The starting design was an 85-residue helical minibinder, modelled against a type II toxin-antitoxin system PemK/MazF family toxin from Enterococcaceae.

Target sequence: MSNRDLIGQIKTSRFPYYNSKKGKMDFKSRPILIIGVEKEVGPCDLTILPVSSITNQKNIIFDYDIKLDINKYPLLSLKNTSYCRTSKVSTVSSHEVGVRTICNLKNTYPDIYKAINDAYEMYQNTLF

Starting design: QEELLTEERRELEEEFDKFAYEFENEFDYDDDEAYSLLFNMRFYLRQALETGSEEYLEEYRETYKKAKKAFDDRVRRRRRRRRRR

Predicted complex (target, then binder):
């Protein structure tokens, strides 16, 4: 299977965070959207956008956070309505990403995927 | 000898991939404890294969035992919920 098949899929990735209750670094596992791959075969770096439920509504960035409404789009297979945060692009190793596909967003909901792409392009235009 | 190591590596990686696929399908996509076990297994296996370290292979096997127990317990709970209907 080519790594290009990963593009447009929502999967689980792990992330480090500081756990203030334990006073040390820890990990959490959260959904991400894969929008790019470093190479076509083998382990590689992935370009991703986080998929977050955003519990504090003040943190929503209207222009760049694209809503994934589980009531309108049941095949998203998310537990809660979430947001794809197109201004929070990052790189993760494929070793930190699970094999389970939560949703193939590009194929299942292409209009949402296009909206995410458009928002990411708009965000890119604010840089440099 | 290099060919034998390559086949042993492939077999271990295939065994892990099969288990990981089944494991991920039994847990929530945001289950921190479950994914910690799975990603630690992947890390230990990679280190064992890259370095030949028996210590990393032991860590892989111990982590597998914990993950397998969690998996079996999850499957058992799922089967009970379906029978209670």
């Amino acid at each position: 299977m080519s790594n290009r098949d990963l593009i447009g899929q929502i999967k689980t990735s792990r992330f480090p965070y500081y756990n203030s209750k334990k006073g040390k670094m820890d990990f959490k596992s959260r959904p991400i959207l894969i929008i790019g791959v470093e190479k076509e075969v083998g382990p590689c770096d992935l370009t991703i956008l986080p998929v977050s439920s955003i519990t504090n509504q003040k943190n929503i960035i209207f222009d760049y956070d694209i809503k994934l409404d589980i009531n309108k789009y049941p095949l998203l297979s998310l537990k809660n309505t979430s947001y794809c945060r197109t201004s929070k692009v990052s790189t993760v190793s494929s070793h930190e990403v699970g094999v389970r596909t939560i949703c193939n967003l590009k194929n299942t909901y292409p209009d949402i995927y296009k909206a995410i792409n458009d928002a990411y392009e708009m965000y890119q235009n604010t840089l440099f | 000898q290099e060919e034998l190591l390559t086949e042993e590596r492939r077999e271990l990686e295939e065994e892990f991939d099969k288990f990981a696929y089944e494991f991920e399908n039994e847990f929530d996509y945001d289950d921190d404890e479950a994914y910690s076990l799975l990603f630690n297994m992947r890390f230990y296996l990679r280190q064992a294969l890259e370095t030949g370290s028996e210590e990393y292979l032991e860590e892989y096997r111990e982590t597998y035992k914990k993950a397998k127990k969690a998996f079996d317990d999850r499957v058992r709970r799922r089967r009970r919920r379906r029978r209670r209907r």

The binder met the toxin with its first two helices and the loop between them. On helix 1, Glu24 hydrogen-bonded to the target backbone at Val99 and Arg100. In the loop, Asp28 and Asp30 flanked Tyr29 and formed salt bridges with the target's Lys79. Helix 2 laid Asp32, Tyr35, Phe39, Arg42 and Arg46 across the target's strands and its loop around His95. All structures and outcomes here came from computational prediction, and none was measured in a laboratory.

The first candidate combined p.Tyr35Trp and p.Arg42Gln in the binder, and predicted affinity decreased sharply. Trp35 kept the tyrosine's contacts with the target's Thr12 and Ser29 and added Gly98. The shorter Gln42 still touched the target's His95 but lost the arginine's hydrogen bonds to the backbone of His95 and Val97, a plausible cost that the extra ring surface did not repay.

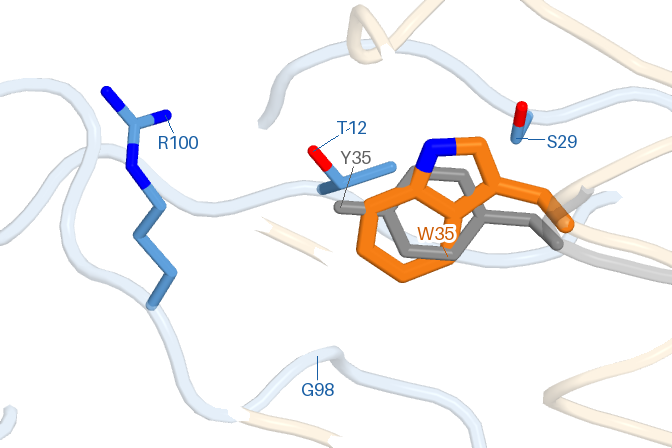
p.Tyr35Trp near the target's Thr12, Ser29, Gly98 and Arg100, with the old side chain gray, the new one orange and target residues blue. Each close-up shows one of several predicted models, with close polar atoms joined by dashes; the description keeps to bonds found in a majority of the models.

With p.Asn25Lys and p.Tyr35Phe, the binder was superior by the score. Asn25 had only grazed the target's Arg100, whereas the longer lysine lay against it. Phe35 retained the contacts with the target's Thr12 and Ser29, suggesting that the ring needed no hydroxyl. Either substitution could have supplied the gain, and both entered the working design.

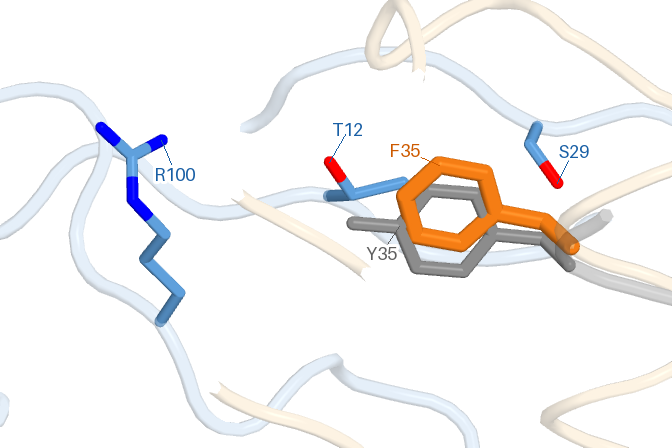
p.Tyr35Phe with the target's Thr12, Ser29 and Arg100.

Pairing p.Tyr29Phe with p.Arg46Glu brought a large decrease in predicted affinity. Phe29 stayed among the target's Pro31, Leu78 and Ile102, but without a hydroxyl it lost the hydrogen bond to the backbone of Lys79. The binder's Asp30 also lost its salt bridge to that lysine. Glu46 gained a hydrogen bond to the target's His95, so the visible damage centred on the binder's loop.

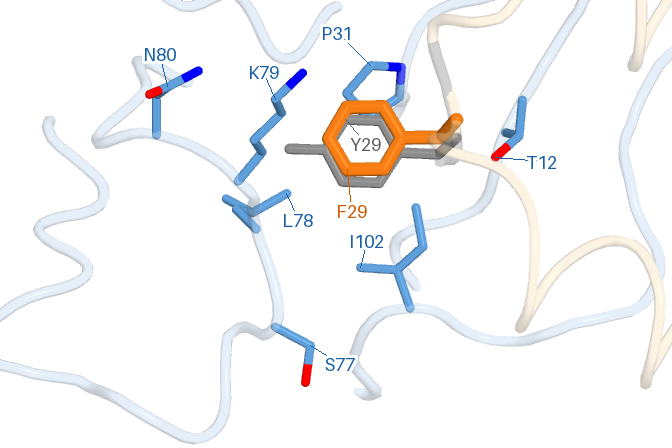
p.Tyr29Phe among the target's Thr12, Pro31, Leu78, Lys79 and Ile102.

The candidate carrying p.Tyr21Trp and p.Glu24Val was far inferior by the score. It could not be placed reliably on the toxin, leaving no new contacts to read. Tyr21 had rested against the target's Arg100, and Glu24 had bonded to the backbone there and at Val99. A valine side chain cannot make such bonds, though the bulkier tryptophan may also have interfered.

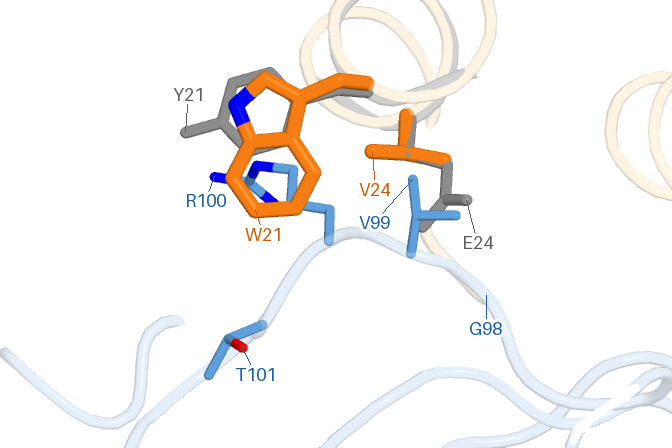
p.Tyr21Trp and p.Glu24Val laid onto the earlier design's pose, beside the target's Gly98, Val99 and Arg100.

Predicted affinity decreased with p.Tyr21Phe and p.Lys25Pro. The ring at 21 shifted from the target's Arg100 to Val99, and Pro25 retained little of the lysine's contact with Arg100. Proline also lacks the backbone NH used in helical hydrogen bonding, so it may have unsettled this end of helix 1.

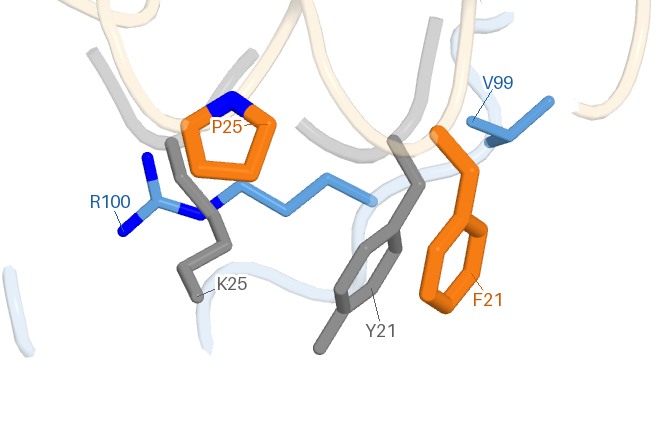
p.Tyr21Phe and p.Lys25Pro next to the target's Val99 and Arg100.

Next came p.Lys25Asp with p.Phe39Trp, a combination inferior by the score. Asp25 formed a salt bridge with the target's Arg100. Trp39 kept the phenylalanine's contacts with the target's Arg14, Glu96, Val97 and Gly98, reached Thr12 and Ser13, and hydrogen-bonded to Ser29. These added contacts did not explain the decline.

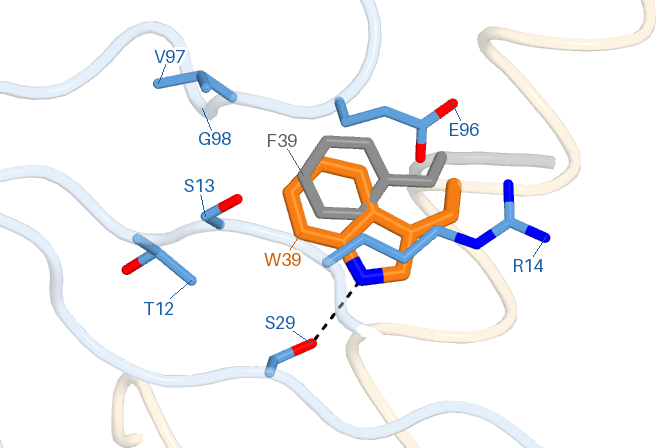
p.Phe39Trp amid the target's Thr12, Ser13, Arg14, Ser29 and Glu96 to Gly98.

When p.Glu24Thr was joined by p.Asp28Ser, predicted affinity decreased steeply, and no dependable binding arrangement emerged. Glu24 had reached the target backbone at Val99 and Arg100, while Asp28 had paired with the target's Lys79. Small neutral hydroxyl side chains probably lacked the reach or charge for these jobs.

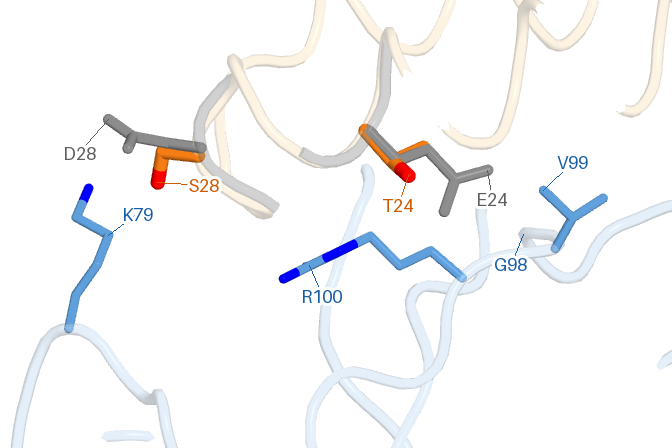
p.Glu24Thr and p.Asp28Ser laid onto the earlier design's pose, with the target's Lys79, Gly98, Val99 and Arg100.

The substitutions p.Phe35Trp and p.Arg46Glu left the binder inferior by the score. Trp35 again extended to the target's Gly98, while the binder's Phe39 lost contact with that glycine, hinting that the rings competed for space. Glu46 touched the target's His95, as arginine had. Each substitution had now featured in two unfavorable pairs, though neither had been tested alone.

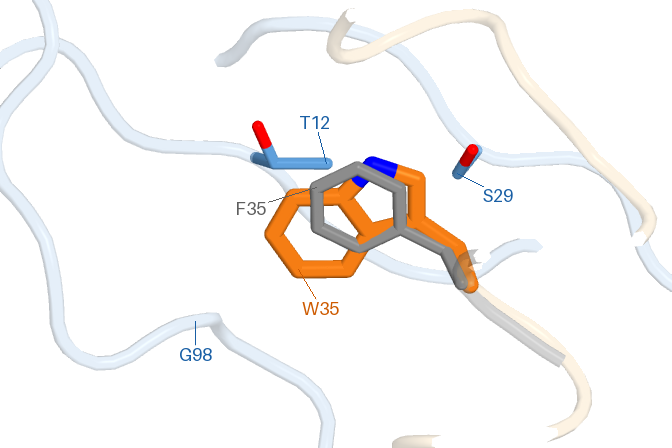
p.Phe35Trp beside the target's Thr12, Ser29 and Gly98.

For p.Phe35Tyr with p.Phe39Arg, the decrease in predicted affinity was large, and the binder's placement became uncertain. Tyr35 had been accommodated in the starting design, which made Arg39 the likelier cause. It put a flexible positive side chain where a hydrophobic ring had lain against the target's Glu96 to Gly98 and its positively charged Arg14.

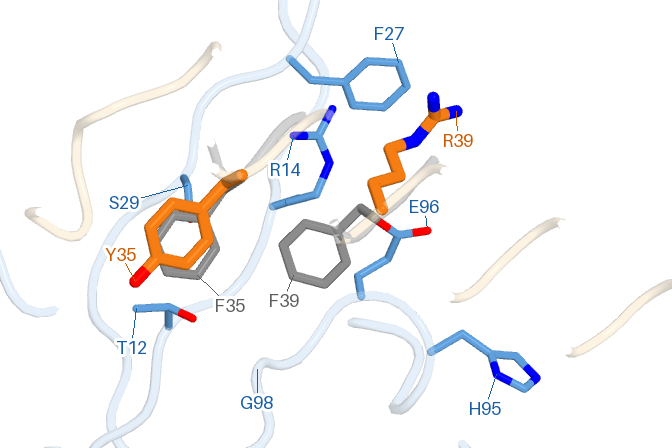
p.Phe35Tyr and p.Phe39Arg near the target's Thr12, Arg14, Ser29, Glu96 and Gly98.

Introducing p.Ser36Asn and p.Asp72Glu increased predicted affinity. Ser36 had made no lasting contact, but the longer asparagine hydrogen-bonded to the target's Arg14 and touched the target's Phe27. The binder's Tyr29 also gained contact with the target's Thr12 and a backbone hydrogen bond to Ser29. Position 72, on helix 3, stayed off the interface, so Asn36 was the more plausible contributor. Both substitutions were carried into the working design.

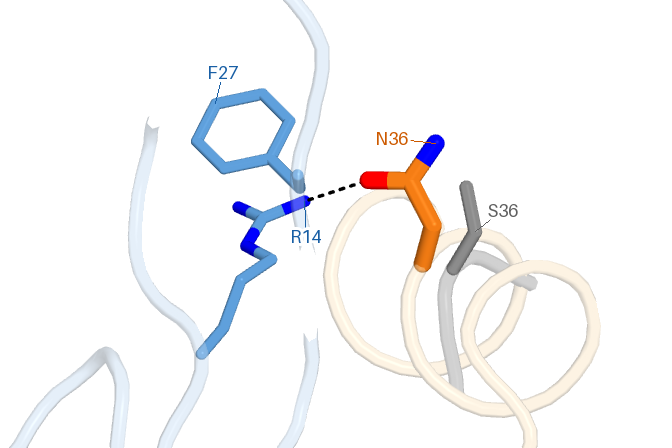
p.Ser36Asn with the target's Arg14 and Phe27.

A candidate with p.Glu24Trp and p.Asp32Arg proved markedly inferior by the score and yielded no trustworthy complex. Asp32 had touched the target's Lys28, bonded to the backbone of Ser29 and formed a salt bridge with Arg30. Reversing its charge probably introduced repulsion, while tryptophan at 24 removed the carboxylate that had held the target backbone.

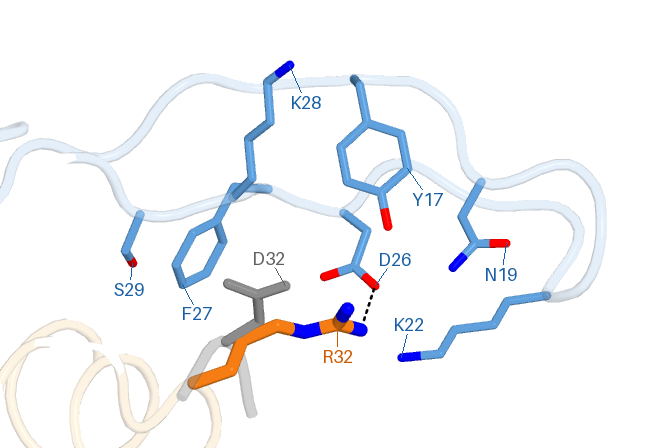
p.Asp32Arg with the target's Lys22, Asp26, Phe27, Lys28 and Ser29.

Predicted affinity was essentially unchanged by p.Tyr21Phe and p.Arg83Ala. Phe21 leaned on the target's Arg100 just as tyrosine had, and position 83 on helix 3 engaged the target in neither form. The hydroxyl at 21 thus seemed dispensable, pointing to proline as the trouble in the earlier pairing.

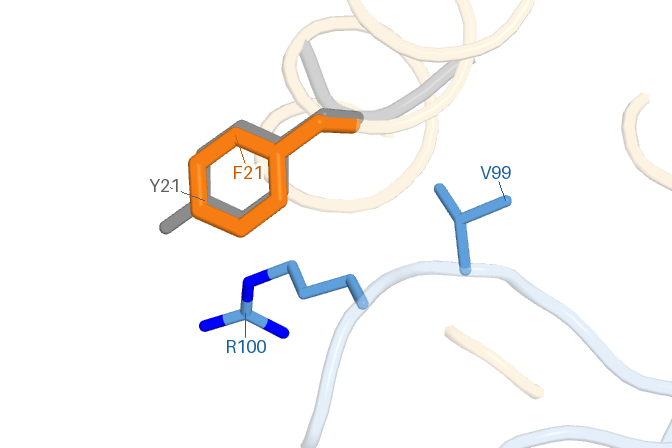
p.Tyr21Phe beside the target's Val99 and Arg100.

Combining p.Tyr21Arg and p.Phe39Leu decreased predicted affinity substantially. Arg21 lost contact with the target's Arg100, perhaps through charge repulsion, and the binder's Glu24 lost its hydrogen bonds to the target backbone at Val99 and Arg100. Leu39 still touched the target's Arg14 and Glu96 but no longer Val97 or Gly98. Both sites had given up an aromatic ring, and the blame could not be divided.

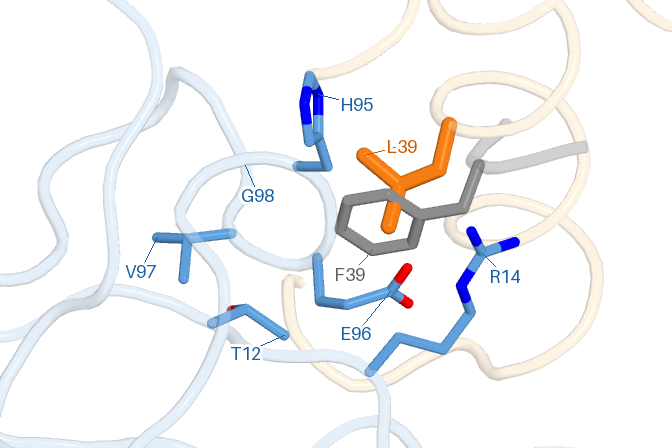
p.Phe39Leu near the target's Arg14 and His95 to Gly98.

The helix 3 substitutions p.Val75Leu and p.Arg79Ala scored about level with the working design. Neither binder position made a persistent contact with the toxin before or after, consistent with the lack of effect.

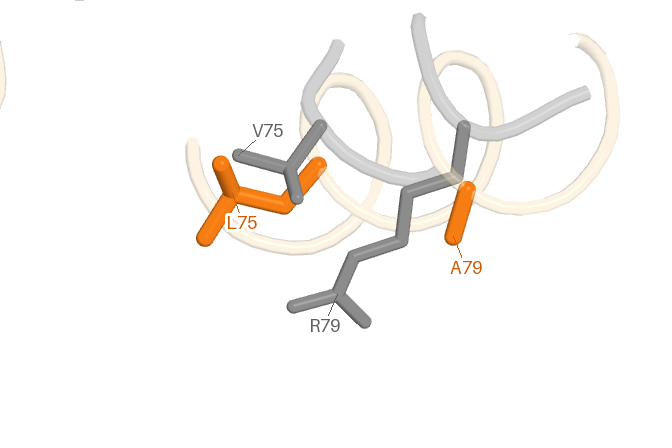
p.Val75Leu and p.Arg79Ala, with no target residue close enough to be drawn.

With p.Tyr21Phe and p.Leu49Ile, predicted affinity held roughly steady. The ring at 21 still met the target's Arg100, and the exchange of similar hydrophobic residues at 49, on helix 2, lay outside the interface.

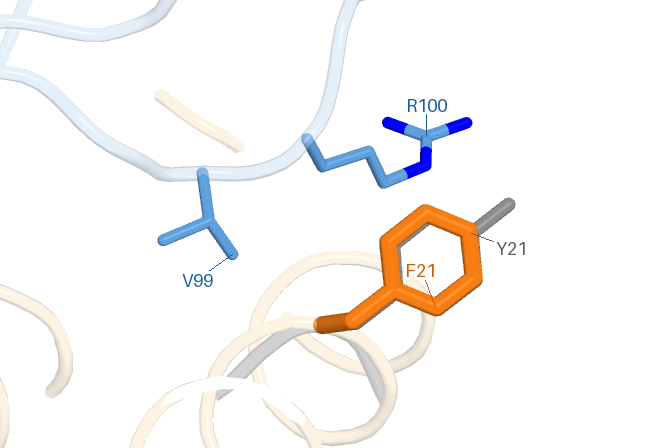
p.Tyr21Phe shown with the target's Val99 and Arg100.

Coupling p.Tyr21Phe to p.Glu58Arg made little difference to the score. Phe21 preserved the contact with the target's Arg100, and the charge reversal on helix 3 involved no target residue. The working design therefore kept Tyr21 and Glu58.

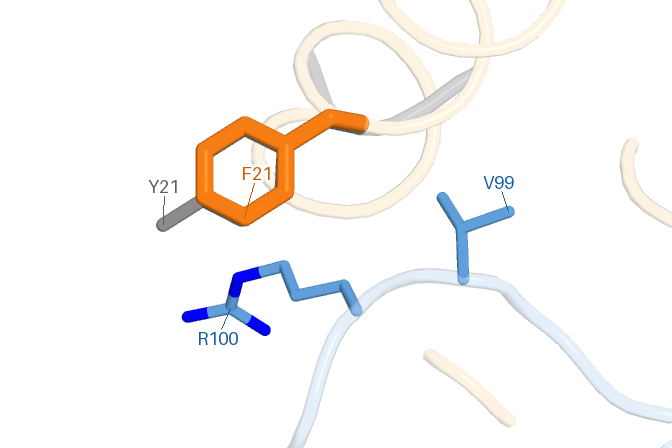
The target's Val99 and Arg100 alongside p.Tyr21Phe.

Predicted affinity decreased greatly under p.Arg42Thr and p.Arg46Gln. Thr42 only brushed the target's His95 and lost the bonds to the backbone of His95 and Val97. Gln46 stayed against His95 but lacked the hydrogen bond that Arg46 made in the working design. As with Gln42 earlier, the result suggested that this target loop suited arginine's long reach and hydrogen-bond donors.

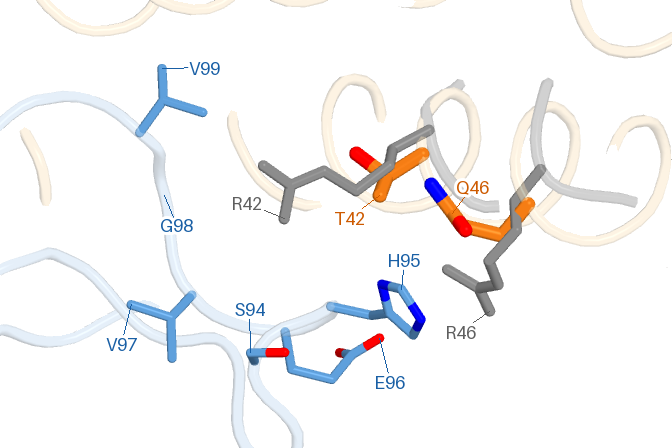
p.Arg42Thr and p.Arg46Gln along the target's Ser94 to Val99.

The pair p.Asn36Val and p.Phe39Val was much inferior by the score, and its position on the target was unresolved. Valine could neither reproduce Asn36's hydrogen bond to the target's Arg14 nor, presumably, cover the surface that Phe39 had spanned from Arg14 to Gly98.

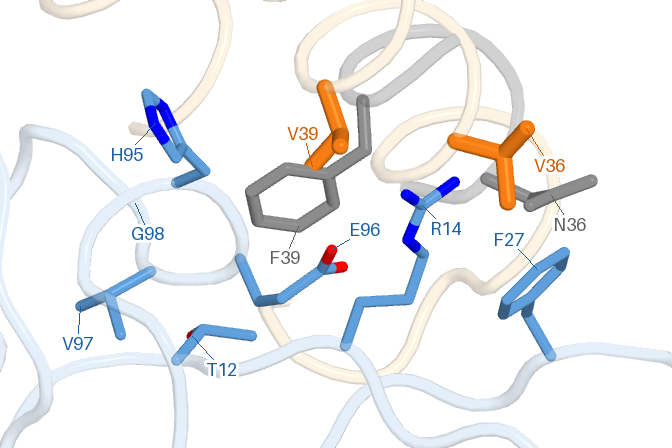
p.Asn36Val and p.Phe39Val near the target's Arg14, Phe27 and His95 to Gly98.

The best design overall carried p.Asn25Lys, p.Tyr35Phe, p.Ser36Asn and p.Asp72Glu. It was superior to the start by the score, with a confidently predicted interface in which the binder's Asn40 also hydrogen-bonded to the target's Arg14.

Final design: QEELLTEERRELEEEFDKFAYEFEKEFDYDDDEAFNLLFNMRFYLRQALETGSEEYLEEYRETYKKAKKAFEDRVRRRRRRRRRR

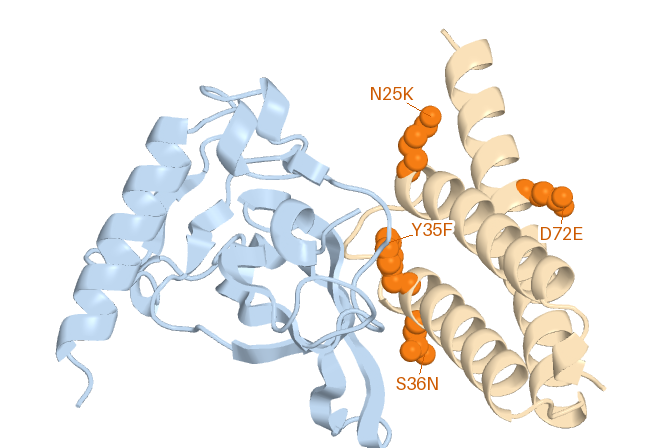
The whole final complex, with the target pale blue, the binder pale orange and side chains that differ from the start as orange spheres.

For this target, the predictions favored aromatic rings surrounded by well-placed polar groups, although paired substitutions left individual contributions uncertain. Facing the target's Val99 and Arg100, they favored tyrosine or phenylalanine at binder position 21, glutamate at 24 to bond with the backbone, and lysine at 25. In the binder's loop, they favored Tyr29 with its hydroxyl, flanked by Asp28 and Asp30 to pair with the target's Lys79.

Along helix 2, the preferred residues were Asp32 for the target's Arg30, phenylalanines at 35 and 39 for the surface around Thr12, Ser29 and Val97, Asn36 for Arg14, and arginines at 42 and 46 for the His95 loop. The predictions argued against replacing Glu24, removing the acidic charges at 28 or 32, putting proline at 25, enlarging the rings at 35 or 39, swapping the rings at 21 or 39 for nonaromatic side chains, and shortening Arg42. The sampled positions on helix 3 appeared tolerant, but showed no clear route to higher predicted affinity.